# Antibody swaps against a Sphingomonas DUF3489 protein

The target is a DUF3489 domain-containing protein from Sphingomonas: MTNPSTSTGTGKPTRKSKASKSPDASSRNGPADPKQPSKQDRLAAMLLRDDGATLDHMVESTGWLPHTVRAALTGLKKKGYGITSDKVDGLRTYRAVAPK

The starting antibody Fv, with heavy (HC) and light (LC) chains each numbered sequentially: VH: EVQLVESGPALVKPTQTLTLTCSFSGFSLSTSGIEVSWIRQPPGKALEWLALIYSTKKKDYITYSSSLKTRLTISKDTSKSQVVLTMTNMDPVDTATYYCARHGEDDESDIDFIDLWGRGTLVTVSS VL: QPVLTQPPSASGTPGQRVTISCSGSSSFTDDIYVSWYQQVPGTAPKLLIYGNNKRASGVPDRFSGSKSATSASLAISGLQSEDEADYYCAAEDTSPDAADVFGGGTKLTVL

Here is the predicted structure of the unmutated complex.
Amino acid sequence: MTNPSTSTGTGKPTRKSKASKSPDASSRNGPADPKQPSKQDRLAAMLLRDDGATLDHMVESTGWLPHTVRAALTGLKKKGYGITSDKVDGLRTYRAVAPK
Amino acid sequence: EVQLVESGPALVKPTQTLTLTCSFSGFSLSTSGIEVSWIRQPPGKALEWLALIYSTKKKDYITYSSSLKTRLTISKDTSKSQVVLTMTNMDPVDTATYYCARHGEDDESDIDFIDLWGRGTLVTVSS
Amino acid sequence: QPVLTQPPSASGTPGQRVTISCSGSSSFTDDIYVSWYQQVPGTAPKLLIYGNNKRASGVPDRFSGSKSATSASLAISGLQSEDEADYYCAAEDTSPDAADVFGGGTKLTVL
Repeated sequence: MTNPSTSTGTGKPTRKSKASKSPDASSRNGPADPKQPSKQDRLAAMLLRDDGATLDHMVESTGWLPHTVRAALTGLKKKGYGITSDKVDGLRTYRAVAPK
Repeated sequence: EVQLVESGPALVKPTQTLTLTCSFSGFSLSTSGIEVSWIRQPPGKALEWLALIYSTKKKDYITYSSSLKTRLTISKDTSKSQVVLTMTNMDPVDTATYYCARHGEDDESDIDFIDLWGRGTLVTVSS
Repeated sequence: QPVLTQPPSASGTPGQRVTISCSGSSSFTDDIYVSWYQQVPGTAPKLLIYGNNKRASGVPDRFSGSKSATSASLAISGLQSEDEADYYCAAEDTSPDAADVFGGGTKLTVL
């Protein structure tokens, strides 16, 4: 039998705090957070390209479960993005149009 | 015709481990991942969601019912186009019809739903 | 964990309109979409409505869905004898321990 002692499932005391209120601390970091786009920003960038993205691609890019990706896309729609899809070579491919 | 077919034992003794297989037929793999849930229904009772797996070419993304998480394992066998559910320490209250189900894709990508259900397989846990 | 509450039963006569409610233990937000499934006795469920109000392919237009901040509703107009079935609402729990959640089901009897 393998080494069960190596995988300790107790390694992360996730203190499920409400840190979910994605702290607005970034706004106070005046010298910039020049290159740390949020995962939602990354999804928007993928969808704005002519090639768009499949759900698989968005899941792999973020590491999120599909339902989390879906919630983020709803957030983009609330920001005014137009999200559409069509099948390209049998694959549903999503694209976005920027707000305005 | 696109189908999901569950297979596994019809009868299981208490404390045994149940293994169920969901086989896909009639549709091709796509580069979008396949999203599958297992759901059960005790006779005459409501549907209860158990587990979800979303498989990409690189890895699997998995979620379990919080009340049953310690007893469940879901995995895929890509070479056979199958999803497998394992449930440990079976008890007579686990007697139910077990379904696998595929989640659909929406044209706006922000809607979750199940678009295809397997026919279900009844598992009886003897007393 | 969120709970979806449905009346355990509903009834109507052929030709009537029947509604089946689905209430959440939390308010429904724009991020929460409801789907509805029909289960004829002895069969697997099948999708009727997704995204609150979109009909699945092949579903007659006498089936419709709606959602407010506090509840969702399935309406069946022009009730027919083959509509006698169990009906389940479902929603995705968006919490970090996310899971799909089903309502308790409503048995519809066509009198």

Every structure and every effect on binding here comes from a computer prediction, not a measurement.

## HC Tyr54Pro + HC Ile111Leu

Q: HC Tyr54 rests against the target's Leu55, Asp56, Val59 and Pro66 and hydrogen-bonds to the Asp56 backbone, while HC Ile111 grazes Arg70. True or false: Tyr54Pro + Ile111Leu would boost affinity.

A: False; predicted affinity falls sharply, and the starting design remains the incumbent. No reliable binding pose emerges. Proline lacks tyrosine's reach and hydroxyl, a plausible cause, though either swap could contribute.

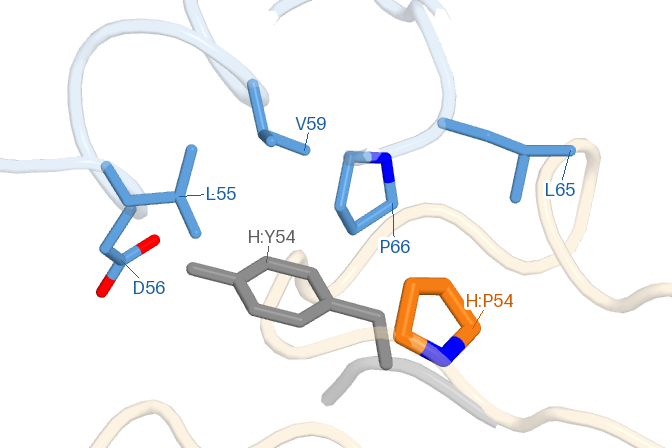
HC Tyr54Pro laid onto the earlier pose near target Asp56, Val59 and Pro66, with the old side chain gray, the new one orange and target residues blue. These views use one predicted model apiece and draw its polar contacts as dashes; a bond that most other predictions lack is treated as absent in the text.

## HC Tyr54Leu

Q: How does HC Tyr54Leu alone, replacing the ring that lies on the target's Val59 and Pro66, affect recognition?

A: Predicted recognition suffers, and the placement becomes uncertain. Leucine is hydrophobic but can offer neither a flat ring nor the hydrogen bond to target Asp56, so greasiness alone seems insufficient.

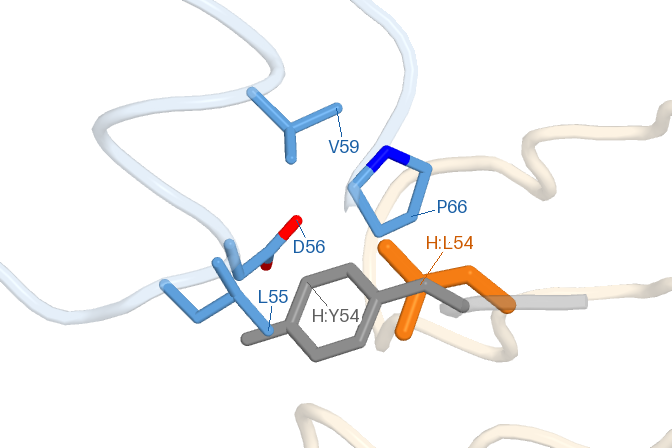
HC Tyr54Leu beside target Leu55, Asp56, Val59 and Pro66.

## HC Tyr54Trp

Q: HC Tyr54Trp puts a larger aromatic in that same spot, against target Leu55, Asp56, Val59 and Pro66. Which way does affinity shift?

A: Downward, and steeply, in the prediction. There is no dependable pose. Tryptophan is broader and carries its hydrogen-bond donor elsewhere, suggesting that the site favors tyrosine's particular shape and hydroxyl.

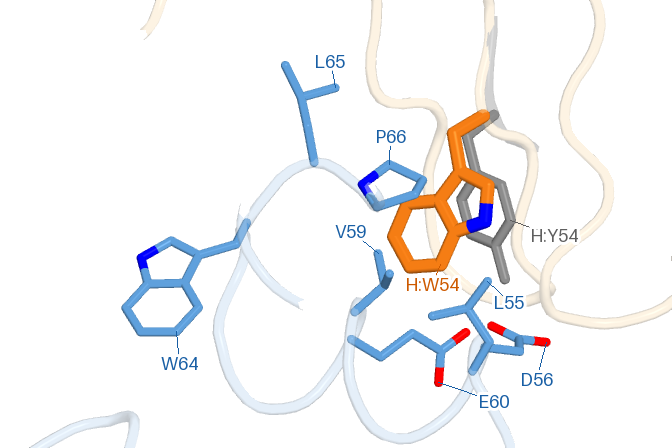
HC Tyr54Trp overlaid on the earlier pose, near target Asp56, Val59, Trp64 and Pro66.

## HC Thr56Arg + LC Asp30Gln

Q: HC Thr56 touches the target's Asp56 and hydrogen-bonds to Glu60; LC Asp30 just brushes Lys78. Say we engineer Thr56Arg + Asp30Gln. Gain, loss or no real change?

A: A large predicted loss, with no settled pose. Arginine suits the nearby acids in charge but may be too long for threonine's niche. The other swap removes a negative charge near target Lys78 and could share the blame.

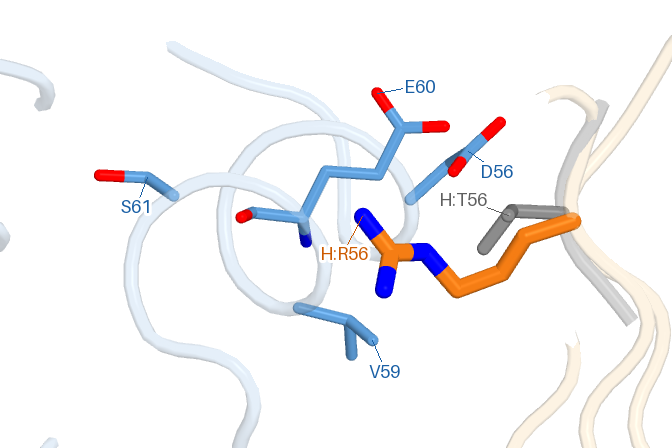
HC Thr56Arg placed on the earlier pose beside target Asp56, Val59 and Glu60.

## HC Glu35Met + LC Glu92Phe

Q: HC Glu35 contacts the target's Pro66 and forms a salt bridge with Arg70; LC Glu92 hydrogen-bonds to His67. Is my colleague right that Glu35Met + Glu92Phe binds more poorly than the incumbent?

A: No, it is predicted to bind more strongly and becomes the incumbent. Met35 stays on Pro66, while Phe92 only skims His67. As the pose shifts, HC Leu52 meets target Leu65, HC Thr56 meets Val59, and the HC Tyr54 hydrogen bond moves to the Asp56 side chain. HC Asp106 and Ser109 let go of target Tyr94. Burying charges is costly, so nonpolar residues may suit this patch better, but neither swap earns the credit alone.

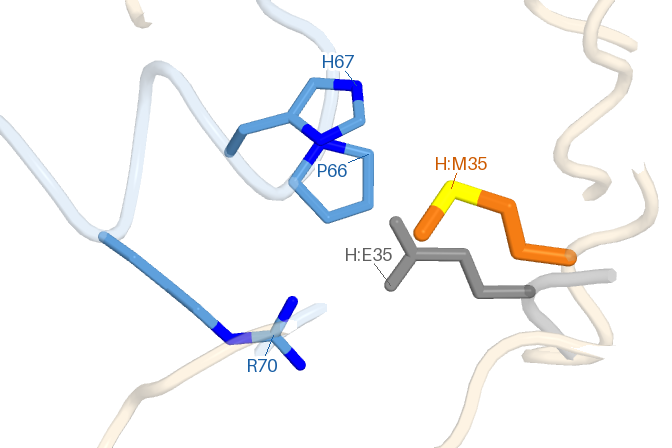
HC Glu35Met with target Pro66, His67 and Arg70.

## HC Tyr54Val + HC Lys58Gln

Q: HC Tyr54 now hydrogen-bonds to the target's Asp56 and covers Val59 and Pro66, and HC Lys58 leans on Glu60. True or false: Tyr54Val + Lys58Gln would raise affinity.

A: False; computed affinity drops a long way, and no trustworthy pose is found. Short valine probably leaves the tyrosine site unfilled, while glutamine gives up a positive charge beside an acid.

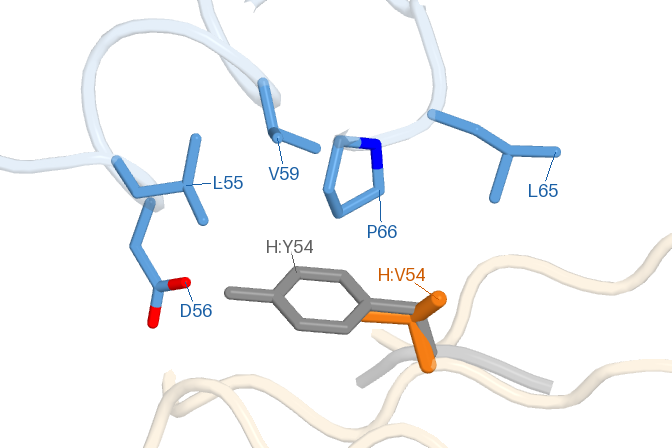
HC Tyr54Val superimposed on the earlier pose near target Asp56, Val59 and Pro66.

## HC Ile34Val + HC Asp107Glu

Q: HC Ile34 has no lasting target contact, whereas HC Asp107 holds the target's Arg92 by a salt bridge and a backbone hydrogen bond. What does Ile34Val + Asp107Glu do to recognition?

A: Predicted recognition improves, and both swaps carry forward. Val34 stays off the target; Glu107 keeps the salt bridge and lies against Arg92. The pose shifts, bringing LC Thr94 onto target His67 but breaking the salt bridges from HC Glu105 to Arg92, HC Asp110 to Lys77 and LC Asp30 to Lys78. Glutamate's extra reach may help, though the contacts do not clearly explain the gain.

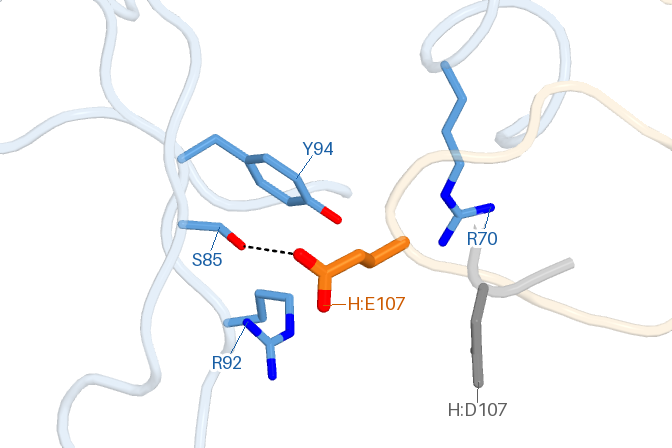
HC Asp107Glu near target Arg70, Arg92 and Tyr94, with the old binder laid onto the new pose.

## HC Met35Phe

Q: In the incumbent, HC Met35 sits against the target's His67. In which direction does Met35Phe move affinity?

A: Downward; affinity is expected to drop. Phe35 lands on target Pro66 and the pose shifts. LC Phe92 gains His67, but LC Thr94 loses it, and LC Pro96 leaves Thr68. A rigid ring probably fits less easily than flexible methionine, displacing the LC loop.

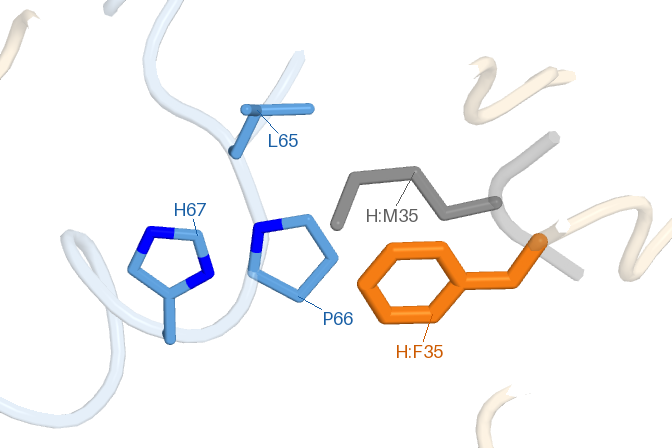
HC Met35Phe beside target Leu65, Pro66 and His67.

## LC Ser95Ile

Q: LC Ser95 makes only glancing contact with the target's Thr68. Does Ser95Ile bring a gain, a loss or no real change?

A: A large modelled loss, leaving no credible pose. So faint a contact does not explain it. Perhaps branched isoleucine disturbs the loop that presents neighboring LC Thr94 and Pro96 to the target.

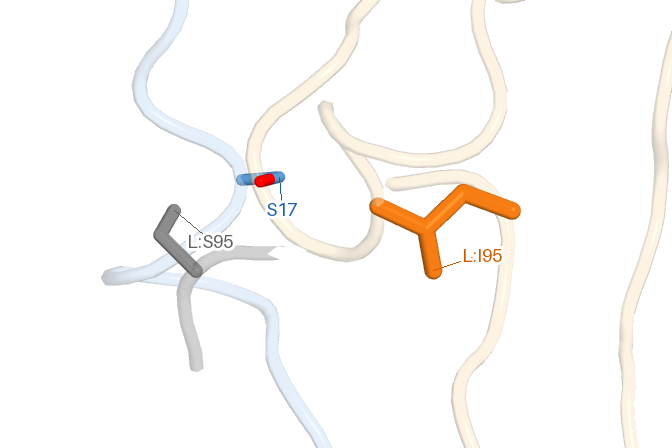
LC Ser95Ile laid onto the earlier pose, with target Ser17.

## HC Asp112Thr + LC Ala91Tyr

Q: HC Asp112 rests on the target's His67, and LC Ala91 makes no steady contact. My colleague expects Asp112Thr + Ala91Tyr to bind more poorly. Do you agree?

A: Yes, it is predicted to bind far more poorly, with no convincing pose. Threonine removes a charge facing a basic stretch of the target, and tyrosine may crowd the antibody's own loops. This variant cannot separate those effects.

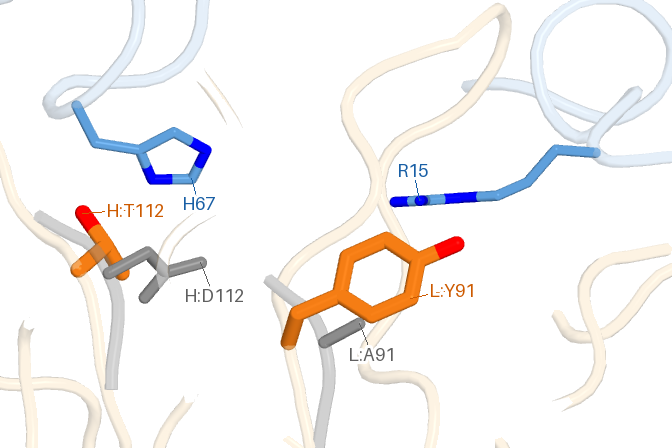
HC Asp112Thr + LC Ala91Tyr overlaid on the earlier pose, with target Arg15 and His67.

## HC Thr56Val + HC Asp110Ser

Q: HC Thr56 touches the target's Asp56 and Val59 and hydrogen-bonds to Glu60; HC Asp110 lies on Arg70 and Ala71. True or false: Thr56Val + Asp110Ser would strengthen binding.

A: False; predicted binding is much weaker, and the pose is unresolved. Valine mimics threonine's shape without its hydroxyl, so it cannot keep the side-chain bond to Glu60. Serine's smaller, uncharged side chain may also cost contact at Arg70.

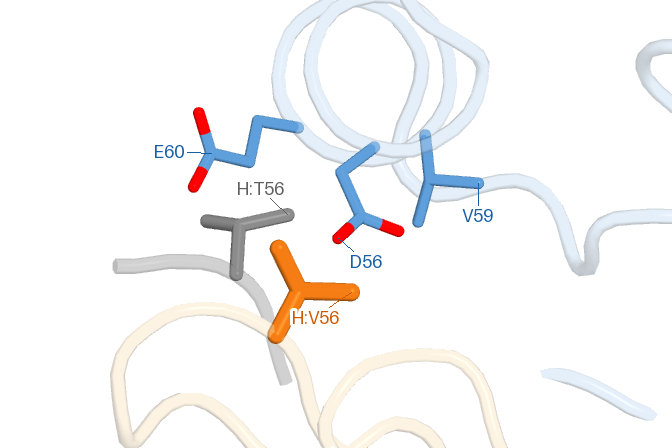
HC Thr56Val beside target Asp56, Val59 and Glu60.

## HC Tyr61Lys + HC Asp112Thr

Q: HC Tyr61 covers the target's Val59 and Gly63, and HC Asp112 touches His67. How does Tyr61Lys + Asp112Thr affect recognition?

A: Recognition is predicted to suffer. The antibody adopts a different pose, with Lys61 on Gly63 and Leu65 rather than Val59, and Thr112 still on His67. Lysine may be a poor substitute for a ring on this nonpolar patch. Both variants containing Asp112Thr lose ground, but neither isolates it.

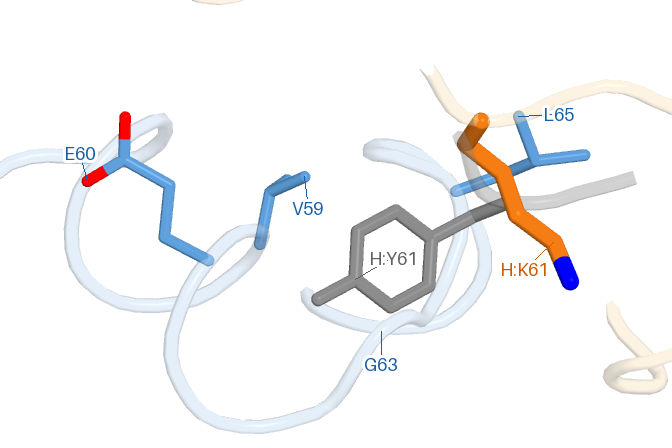
HC Tyr61Lys near target Val59, Glu60, Gly63 and Leu65.

## HC Lys58Asp + HC Asp110Trp

Q: HC Lys58 contacts the target's Glu60, and HC Asp110 contacts Arg70 and Ala71. Which way does Lys58Asp + Asp110Trp push affinity?

A: Downward, by the prediction. Trp110 spreads across target Arg70, Leu73, Lys77, Ile83 and Tyr94, and the shifted pose adds salt bridges from HC Glu107 to Lys87 and LC Asp30 to Lys78. However, Asp58 puts a negative charge next to Glu60. That repulsion may outweigh the added contacts, or tryptophan may itself fit awkwardly.

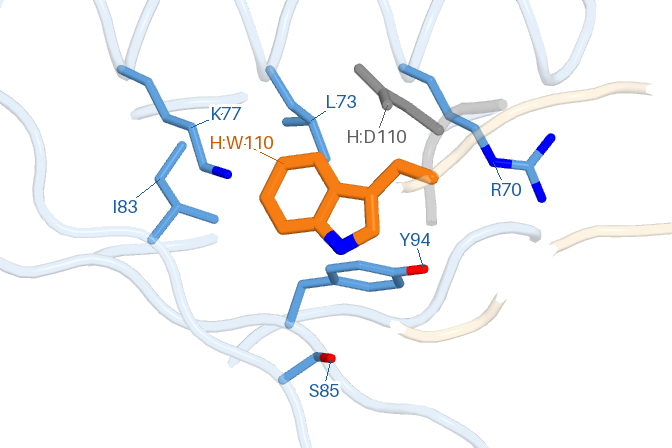
HC Asp110Trp among target Arg70, Leu73, Lys77, Ile83 and Tyr94, with the old binder laid onto the new pose.

## LC Asp97Trp + LC Ala98Gln

Q: Neither LC Asp97 nor LC Ala98 touches the target consistently. Say we introduce Asp97Trp + Ala98Gln. Gain, loss or no real change?

A: No real change is predicted, so the incumbent stays. Trp97 remains off the target and Gln98 grazes His67, while a shift in pose lets HC Ser32 hydrogen-bond to target Asp56. These LC positions probably lie too far out to matter much.

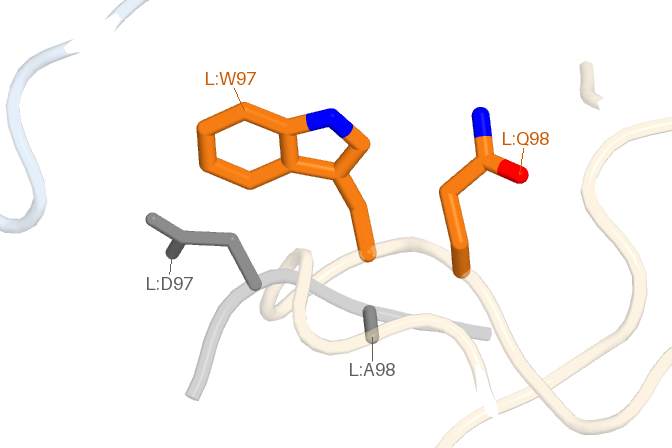
LC Asp97Trp + Ala98Gln with the old binder laid onto the new pose and no target residue close enough to draw.

## HC Glu105Ala

Q: HC Glu105 lies against the target's Arg70 and forms a salt bridge with it. Is my colleague right that Glu105Ala binds more poorly?

A: No, the computed binding is stronger, and this variant takes over as incumbent. The pose shifts, and Ala105 only brushes Arg70. The contacts alone do not account for the gain. One possibility is that this acid-rich loop benefits from shedding a charge, easing repulsion among its own side chains.

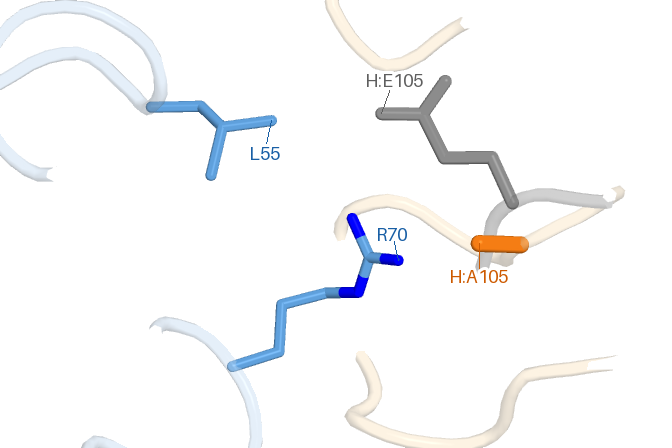
HC Glu105Ala near target Leu55 and Arg70.

## HC His103Tyr + HC Asp110Leu

Q: HC His103 has no steady target contact, and HC Asp110 rests on the target's Arg70 and Ala71. True or false: His103Tyr + Asp110Leu would boost affinity.

A: True, predicted affinity goes up, and both swaps are kept. Tyr103 stays off the target, while Leu110 nestles against Arg70 and Leu73. In the shifted pose, HC Glu107 gains a salt bridge to Arg70 and a hydrogen bond to target Tyr94, and HC Asp112 reaches Arg70. Leucine plausibly suits Leu73 and arginine's hydrocarbon stem, although Tyr103 could help by shaping the loop.

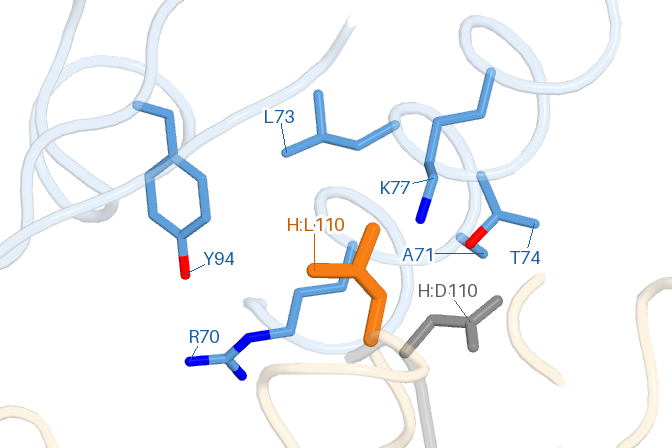
HC Asp110Leu among target Arg70, Ala71, Leu73 and Tyr94.

## HC Leu110Gly + LC Ile32Thr

Q: HC Leu110 presses on the target's Arg70 and Leu73, while LC Ile32 makes no lasting contact. What does Leu110Gly + Ile32Thr do to recognition?

A: Predicted recognition suffers badly. Gly110 offers only a backbone hydrogen bond to Arg70, and Thr32 remains off the target. The pose shifts: HC Thr63 gains target Leu65, but HC Tyr61 loses it, HC Met35 leaves His67, and the HC Glu107 bridge to Arg70 breaks. Glycine probably removes packing and loosens the loop, though Thr32 may contribute.

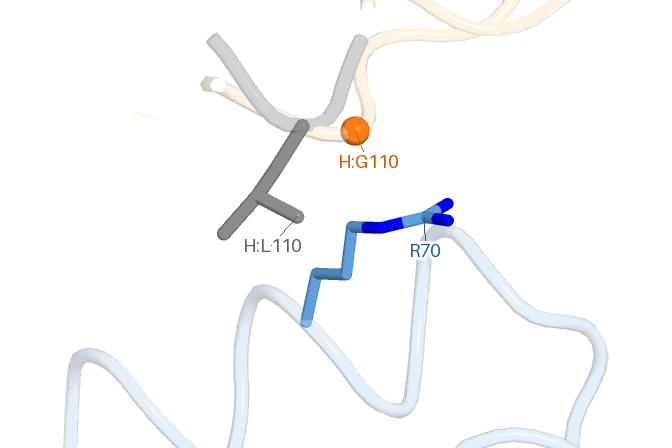
HC Leu110Gly beside target Arg70, with the old binder laid onto the new pose.

## The resulting design

The best design overall carries HC Ile34Val + Glu35Met + His103Tyr + Glu105Ala + Asp107Glu + Asp110Leu and LC Glu92Phe. It is predicted to bind far better than the start, with a confidently modelled interface.

Its sequence: VH: EVQLVESGPALVKPTQTLTLTCSFSGFSLSTSGVMVSWIRQPPGKALEWLALIYSTKKKDYITYSSSLKTRLTISKDTSKSQVVLTMTNMDPVDTATYYCARYGADEESLIDFIDLWGRGTLVTVSS VL: QPVLTQPPSASGTPGQRVTISCSGSSSFTDDIYVSWYQQVPGTAPKLLIYGNNKRASGVPDRFSGSKSATSASLAISGLQSEDEADYYCAAFDTSPDAADVFGGGTKLTVL

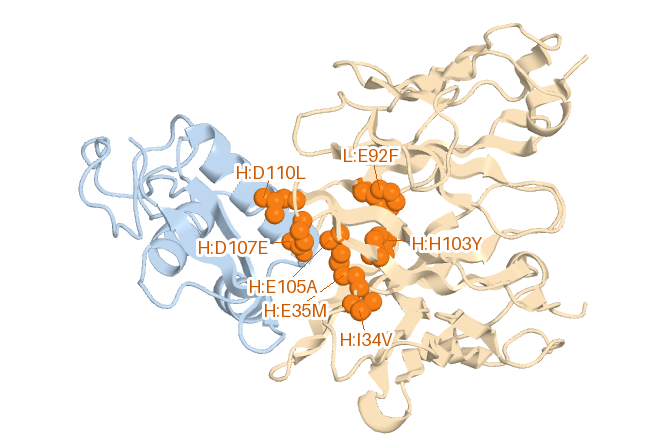
The whole final complex, target pale blue and binder pale orange, with side chains that differ from the start as orange spheres.

## What this target wants

On the target helix bearing Asp56, Val59 and Glu60, the predictions favor tyrosine at HC 54, where every replacement tried fares worse. They also appear to favor a small hydroxyl side chain at HC 56 and a positive charge at HC 58, both facing Glu60, though these positions change only in paired swaps.

From target Gly63 to Thr68, the favored surface is largely nonpolar: HC Tyr61, HC Leu52, flexible HC Met35, and LC Thr94 and Pro96. Around target Arg70, the preferred design mixes selected acids with hydrophobic packing. HC Glu107 bridges Arg70 and Arg92, HC Asp112 also pairs with Arg70, HC Leu110 covers Leu73, and HC 105 does better as alanine than as glutamate. LC Asp30 pairs with target Lys78.

The predictions argue against phenylalanine at HC 35 and isoleucine at LC 95 and, less directly, against an acid facing target Glu60 or a tiny side chain at HC 110. Above all, they favor a good fit over simply adding bulk or salt bridges.